A binder for this site on the regulatory protein RecX from Bacteroidota had to meet conflicting chemical demands. Exposed aromatic rings offered surfaces to bury, but they lay among acidic, basic and neutral polar groups. Covering a ring could deprive a neighboring charge of water, and pairing with an acid could bring like charges together.

Target sequence: MPKQLTPEKALDRAQWLCSQSEKCISDIKLKLTQWGIEPNEKQRIIDSLIADGFINEDRFAQTYARDKARFSKWGPRKIEIALRAKRINTETIEKALSCIQNIMSSDNLFEILSKKAKTVRYKDVYDLKSKLLRFGVSRGFDYGEVLNATEKIITHK

Starting binder, an 82-residue minibinder: NKERVNYKFEKFERYVSRRLKDNPEILEEAQRILEFFKKEMLKLVDELENSEDDEEKREKLERKIRETARRLRRAIRRMLNQ

Modelled complex:
């Protein structure tokens, strides 16, 4: 059962949540809906959170992208899709992806795939190549870049 | 990074000021607690930035940062429940 809150309590709880970590508008809107907040009060609360600096979607997107690239080893395509699902606009997404270019480098992809190669089970070199290709693409990296890095790993260059 | 710490504490300070505006003695104590934890977090982040070559040390520092954040939240919640 979703918890019913007054608008005042919802604002307080939303401010607390935003103080603990960066939040985007869509995630807070979902919380407000779950707390039973009427649409007009929902928008008023969101506007207040933005005006007072509790929500900043540029800050959110840059933090999200950095964290996913660094800790989850996501490539740029997967990060972009996730940010679009959170309704972050294109300009903000592009800025966030540009901020993490060093994490997204081809050297970083090589290291990610090299580490995976040390832990994955495979029966021959063709099986290893296939598993690394699937892994890299599923993580949101460009197929051509994954293929290039995989071939370097297989040839031990 | 230092910028992320500064934004976190700006938001916490704004929240605490709103909740404790009618209790200036408790507000003053909460502000001292925030400043203490902000200094600790900035020190840990600075040490993390200077440890690029040691993955084990970096992971230890990241755990300390998370632990410090948990201690901060617990301390502030206790003050708010007074």
């Amino acid at each position: 059962m979703p918890k019913q809150l007054t608008p005042e309590k919802a604002l307080d709880r939303a401010q607390w949540l935003c103080s603990q970590s960066e939040k985007c508008i869509s995630d807070i809107k979902l919380k407000l809906t779950q707390w039973g907040i009427e649409p007009n009060e929902k928008q008023r609360i969101i506007d207040s959170l933005i005006a007072d600096g509790f929500i900043n979607e540029d800050r959110f997107a840059q933090t999200y992208a950095r964290d996913k690239a660094r800790f989850s080893k996501w490539g740029p395509r997967k990060i972009e899709i996730a940010l679009r699902a959170k309704r972050i606009n294109t300009e903000t997404i592009e800025k966030a992806l540009s901020c993490i270019q060093n994490i997204m480098s081809s050297d970083n992809l090589f290291e990610i795939l090299s580490k995976k190669a040390k832990t994955v089970r495979y029966k021959d070199v063709y099986d290893l190549k296939s598993k690394l290709l699937r892994f890299g693409v599923s993580r949101g990296f460009d197929y051509g870049e994954v293929l290039n890095a995989t071939e370097k790993i297989i040839t031990h260059k | 990074n230092k910028e992320r710490v500064n934004y976190k504490f700006e938001k916490f300070e704004r929240y605490v000021s709103r909740r404790l505006k009618d209790n200036p003695e408790i507000l003053e104590e909460a502000q001292r607690i925030l400043e203490f934890f902000k200094k600790e977090m900035l020190k840990l982040v600075d040490e993390l930035e200077n440890s690029e070559d040691d993955e084990e040390k970096r992971e230890k520092l990241e755990r300390k940062i998370r632990e410090t954040a948990r201690r901060l939240r617990r301390a502030i919640r206790r003050m708010l429940n007074q």

The binder's helix 1 ran across the target's W16 and F54, with basic side chains reaching the target's D12, E22, D52 and D67. Its helix 3 covered more of W16. All structures and binding effects described here came from calculation rather than experiment. Every change was made in the binder, and each variant was compared with the baseline, the best design up to that point.

## Variant 1

It would seem that R4Y + L80M left predicted affinity far lower. In helix 1, R4 had formed a salt bridge with the target's D67, while L80 in helix 3 had rested against the target's W16. Tyrosine could not replace that charge pairing, a possible cause, but no reliable complex emerged to test the idea.

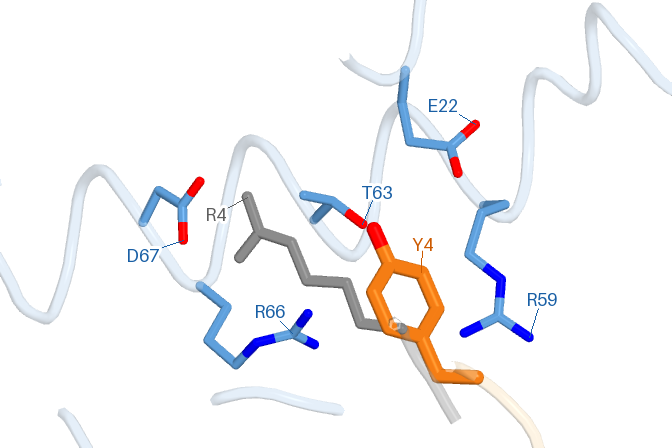
R4Y near the target's T63, R66 and D67, with the old side chain gray, the new one orange and target residues blue. Throughout, dashed lines are the polar contacts of just the one model drawn; the discussion ignores those that don't recur across predictions.

## Variant 2

R4K + E62L was predicted to bind much more loosely than the baseline. Lysine kept the salt bridge to the target's D67 and added packing on its T63. In helix 3, leucine lay against the target's F71, which E62 had only grazed. These apparently reasonable contacts did not explain the loss.

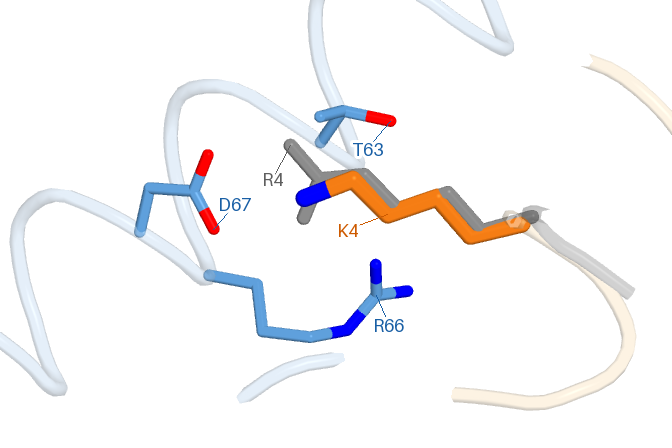
R4K beside the target's T63, R66 and D67.

## Variant 3

With N1R + K11I, the binder was predicted to be about level with the baseline. K11 had hydrogen-bonded to the target's C18 backbone and paired with its E22, while lying near its positive R59. Isoleucine gave up both attraction and repulsion and packed on the target's S19 and F54, perhaps an even trade. The new R1 approached the target's like-charged R66. Neither change was kept.

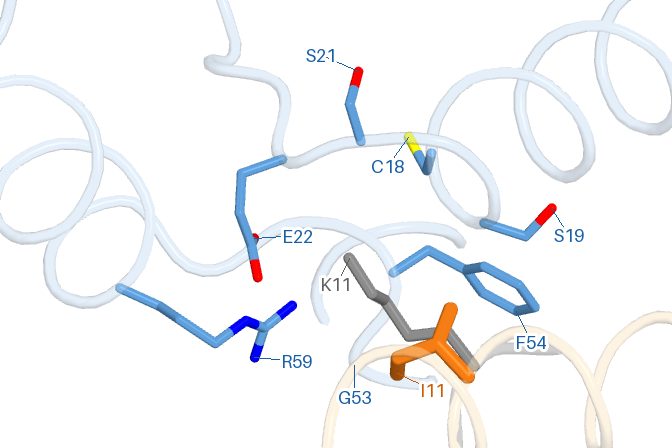
K11I among the target's C18, S19, E22, F54 and R59.

## Variant 4

Per the model, Y7E + R14Y probably lowered affinity sharply. In helix 1, Y7 had lain against the target's R59, and R14 had covered its D52 and F54 while hydrogen-bonding to the D52 backbone. Glutamate might have been expected to suit an arginine neighbor, but the variant had no dependable pose in which to check.

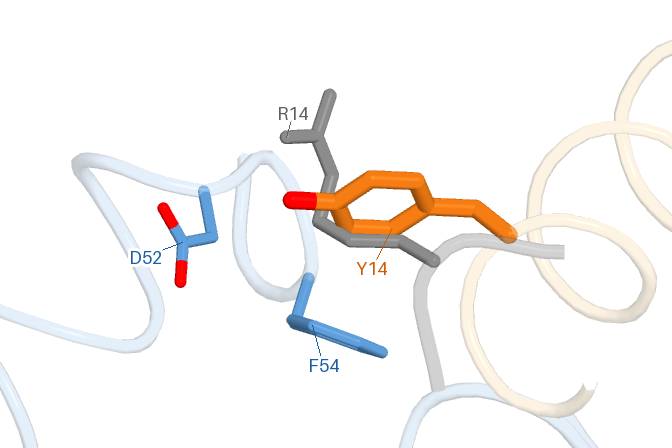
R14Y beside the target's D52 and F54.

## Variant 5

The computed effect of R4H + K11M + R18Y + I76K was strongly unfavorable, and the binding geometry was uncertain. The changes removed the binder charges that had paired with the target's D67, E22 and D12. They also put a charge where I76 had covered the target's W16. Any of these could have contributed.

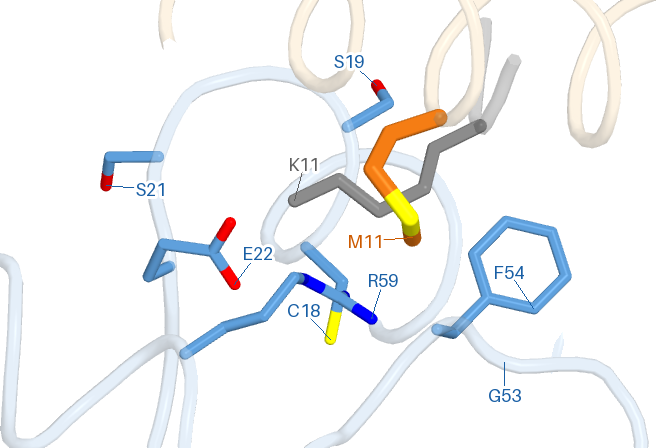
K11M near the target's C18, E22, F54 and R59.

## Variant 6

It would seem that K11R + R14K left predicted affinity higher, and the pair entered the baseline. Like the lysine before it, R11 engaged the target's C18 backbone, E22 and F54, although it no longer packed on C18. K14 preserved the arginine's contacts with the target's D52 and F54. Both positions stayed positive and may simply have fitted better, but the contacts showed no clear source for the gain.

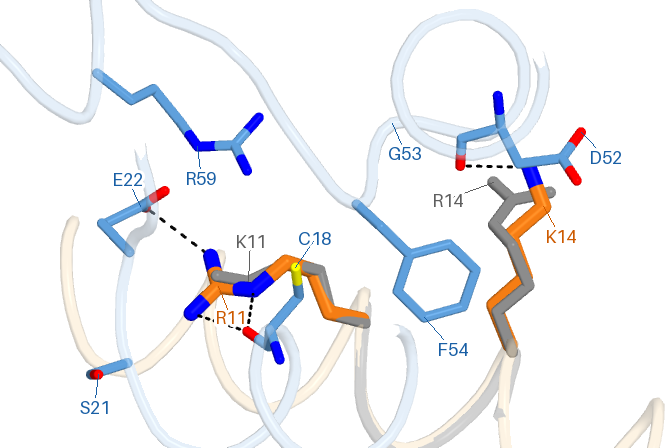
K11R and R14K with the target's C18, E22, D52 and F54.

## Variant 7

L48M + R73V was predicted to bind more tightly than the baseline and was carried forward. Position 48, in helix 2, had no persistent target contact before or after. In helix 3, valine packed on the target's W16 and Q20 as arginine had. A compact, nonpolar side chain plausibly covered the ring with less cost in flexibility and lost hydration, although the two changes were not separated.

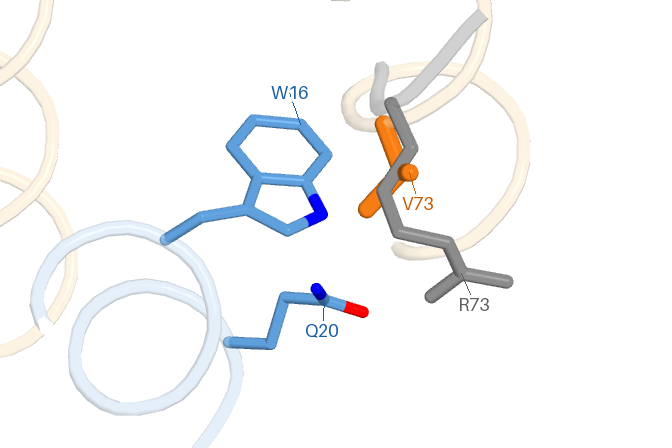
R73V against the target's W16 and Q20.

## Variant 8

With F12V + E62R, predicted binding was roughly equal to the baseline's, which remained in place. The binder's F12 had spanned the target's W16, S19 and Q20, whereas valine reached only S19. Position 62 lost its packing on the target's F71. The binder's R11 gained contact with the target's S19, perhaps compensating, but the large ring at position 12 appeared dispensable here.

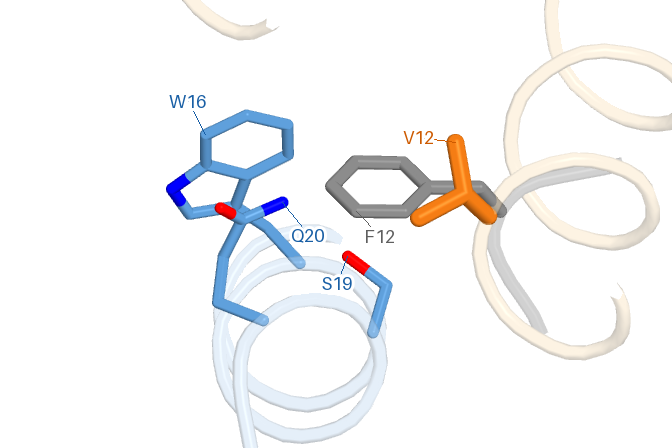
F12V near the target's W16, S19 and Q20.

## Variant 9

Per the model, R18Y + L80P probably weakened binding greatly, leaving no trustworthy pose. The binder's R18 had paired with the target's D12 and hydrogen-bonded to its Q15, and tyrosine lacked that charge. L80 had only brushed the target's W16, but proline lacks a backbone amide hydrogen and could have distorted the end of helix 3.

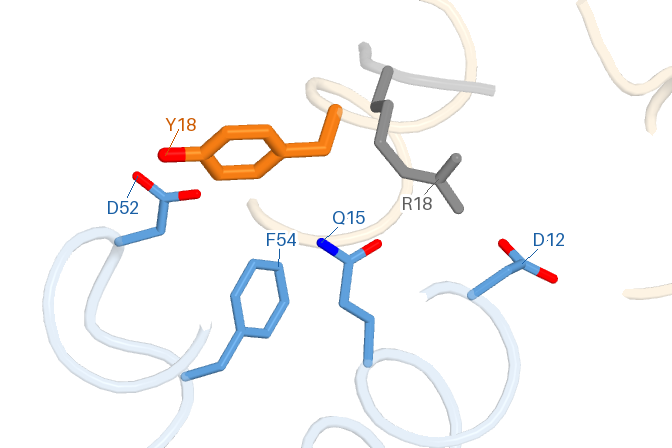
R18Y near the target's D12 and Q15.

## Variant 10

The computed effect of R4K + K14A was highly unfavorable, with no well-defined complex. Lysine could in principle still pair with the target's D67, as in variant 2. Alanine, however, was probably too short to cover the target's D52 and F54 as K14 had.

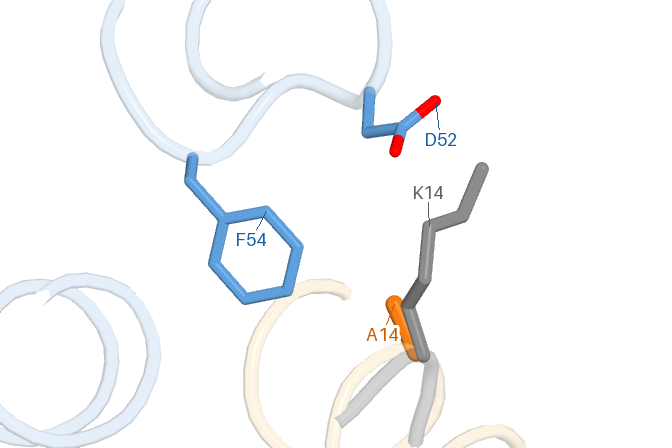
K14A beside the target's D52 and F54.

## Variant 11

It would seem that N1R + Y7F + Y15T + L80F left predicted affinity much lower, and the pose was unresolved. In helix 1, Y15 had hydrogen-bonded to the target's D12 and packed on its D12, Q15, W16 and F54. Threonine retained a hydroxyl without the ring's reach or area, making it a likely suspect among the four changes.

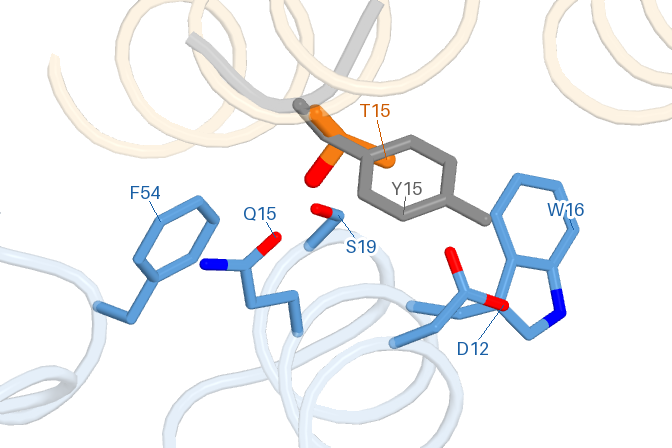
Y15T, overlaid on the earlier design's pose, with the target's D12, Q15, W16 and F54.

## Variant 12

R4H + K14W was predicted to bind far more loosely than the baseline and could not be placed reliably. Histidine, mostly neutral, was probably a poor substitute for R4 opposite the target's D67. Tryptophan put a rigid, uncharged ring where flexible K14 had lain across the target's D52 and F54.

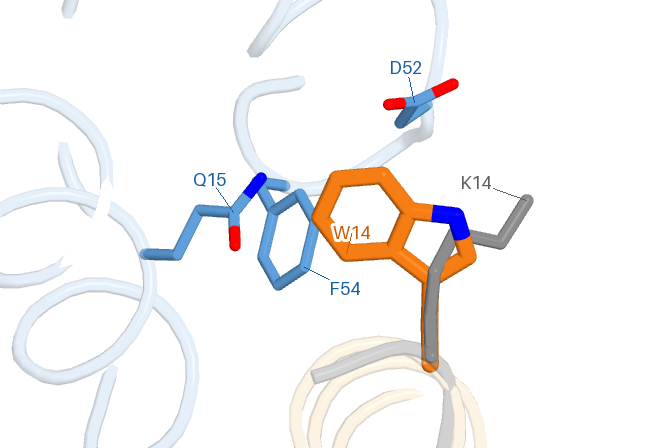
K14W, overlaid on the earlier design's pose, with the target's Q15, D52 and F54.

## Variant 13

With F12M + R18H + R19L + E62D, the predicted binder was much poorer than the baseline and its orientation uncertain. Variant 8 had tolerated other changes at positions 12 and 62. Suspicion therefore fell on the loss of the binder's R18 and R19, which had both formed salt bridges with the target's D12.

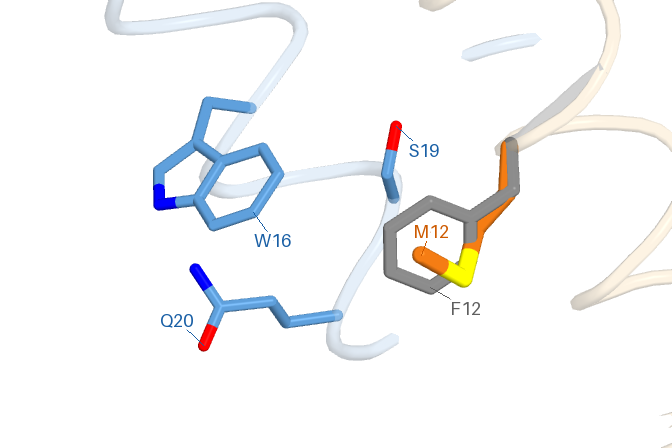
F12M, overlaid on the earlier design's pose, with the target's W16, S19 and Q20.

## Variant 14

Per the model, R4K + R18K probably lowered affinity, though less drastically. K4 again paired with the target's D67 and packed on its T63. K18 kept the hydrogen bond to the target's Q15 but lost the packing there and the salt bridge to its D12. Charge alone seemed insufficient at one or both positions, perhaps because lysine lacks arginine's reach and broad hydrogen-bonding head.

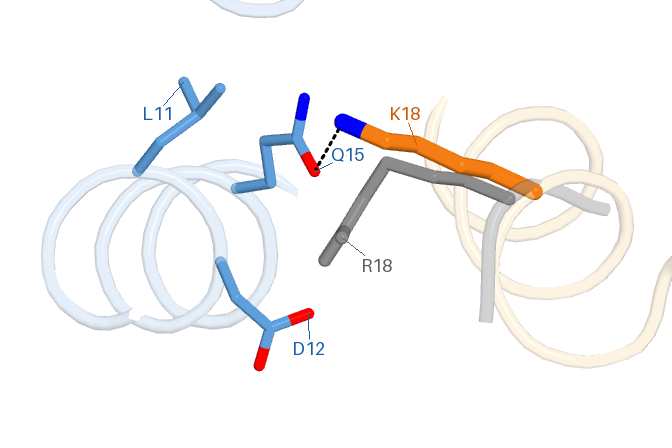
R18K beside the target's D12 and Q15.

## Variant 15

The computed effect of R4N + F12I + Y15R + R18Q was severely unfavorable, and no convincing pose remained. Neutral amides replaced the binder arginines that had paired with the target's D67 and D12. The binder also lost the rings of F12 and Y15, both formerly against the target's W16, so polar and nonpolar contacts probably suffered together.

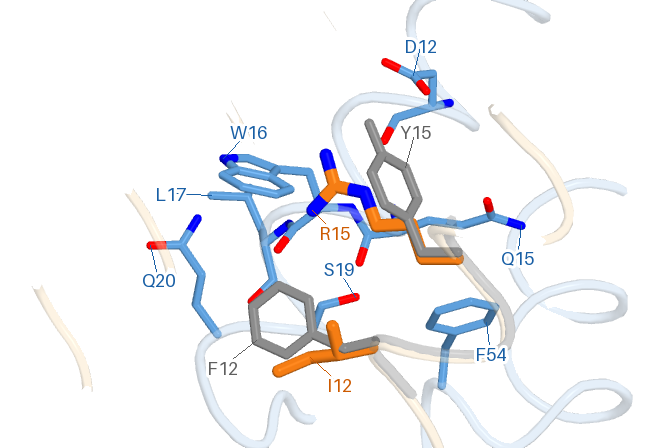
Y15R and F12I, overlaid on the earlier design's pose, with the target's D12, Q15, W16, S19 and F54.

## Variant 16

It would seem that Y7F + R11H + K14A + Y15N left predicted affinity far lower, without a credible complex. The binder's R11, K14 and Y15 had together surrounded the target's F54. Shortening them all plausibly uncovered that ring and weakened the polar links to the target's E22 and D12.

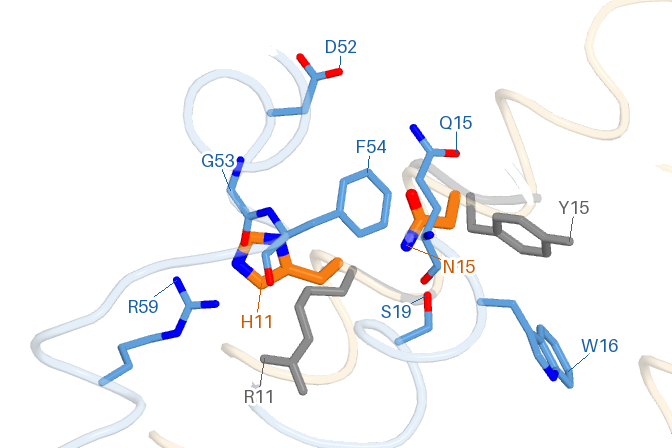
Y15N and R11H, overlaid on the earlier design's pose, with the target's Q15, W16, F54 and R59.

## Variant 17

R58N + L61G + A69H + I76L, all in helix 3, was predicted to bind more tightly than the baseline and replaced it. Positions 58 and 61 made no lasting target contact before or after. H69 reached the target's Q20, which alanine had not, and L76 took over isoleucine's packing on its W16. Elsewhere, the binder's R11 gained packing on the target's S19, while R19 lost packing on its D12. Fuller coverage of W16 and Q20 may have helped, but no change was isolated.

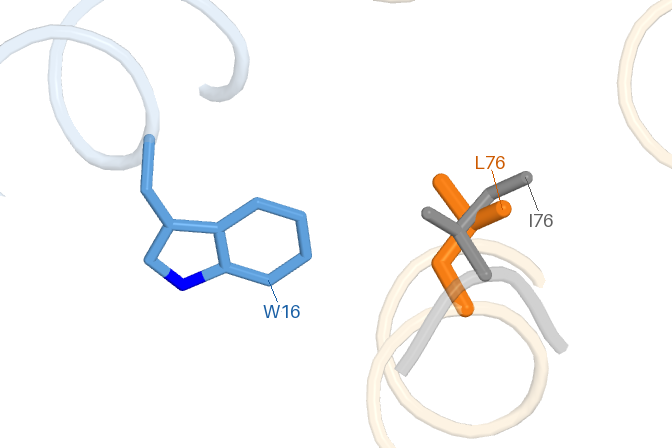
I76L against the target's W16.

## What the site asked of a binder

Variant 17 was the best design, with a confidently modelled interface and far stronger predicted binding than the start. It carried K11R + R14K + L48M + R58N + L61G + A69H + R73V + I76L.

Final sequence: NKERVNYKFERFEKYVSRRLKDNPEILEEAQRILEFFKKEMLKLVDEMENSEDDEEKNEKGERKIRETHRRLVRALRRMLNQ

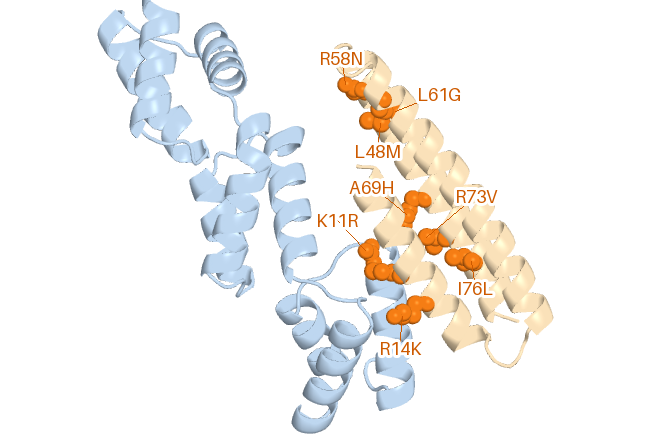
The final complex, with the target pale blue, the binder pale orange and side chains that differ from the start as orange spheres.

Because changes always came in groups, the preferences at single positions remained inferences. In the binder's helix 1, the predictions favored arginine at 4 for the target's D67, arginine at 11 for its E22 and C18 backbone, and lysine at 14 across its D52 and F54. They favored tyrosine at 15, joining the target's aromatic rings to its D12, and arginines at 18 and 19, which finally engaged its Q15 and D12, respectively. Binder positions 11 and 12 appeared to have some latitude, since isoleucine and valine, respectively, occurred there without a net predicted loss.

In helix 3, the predictions favored aliphatic side chains at 73 and 76 over the target's W16, with histidine at 69 beside its Q20. They argued against replacing the binder's R4 or R18, even with lysine, against alanine or an aromatic ring at 14, and against giving up the tyrosine at 15.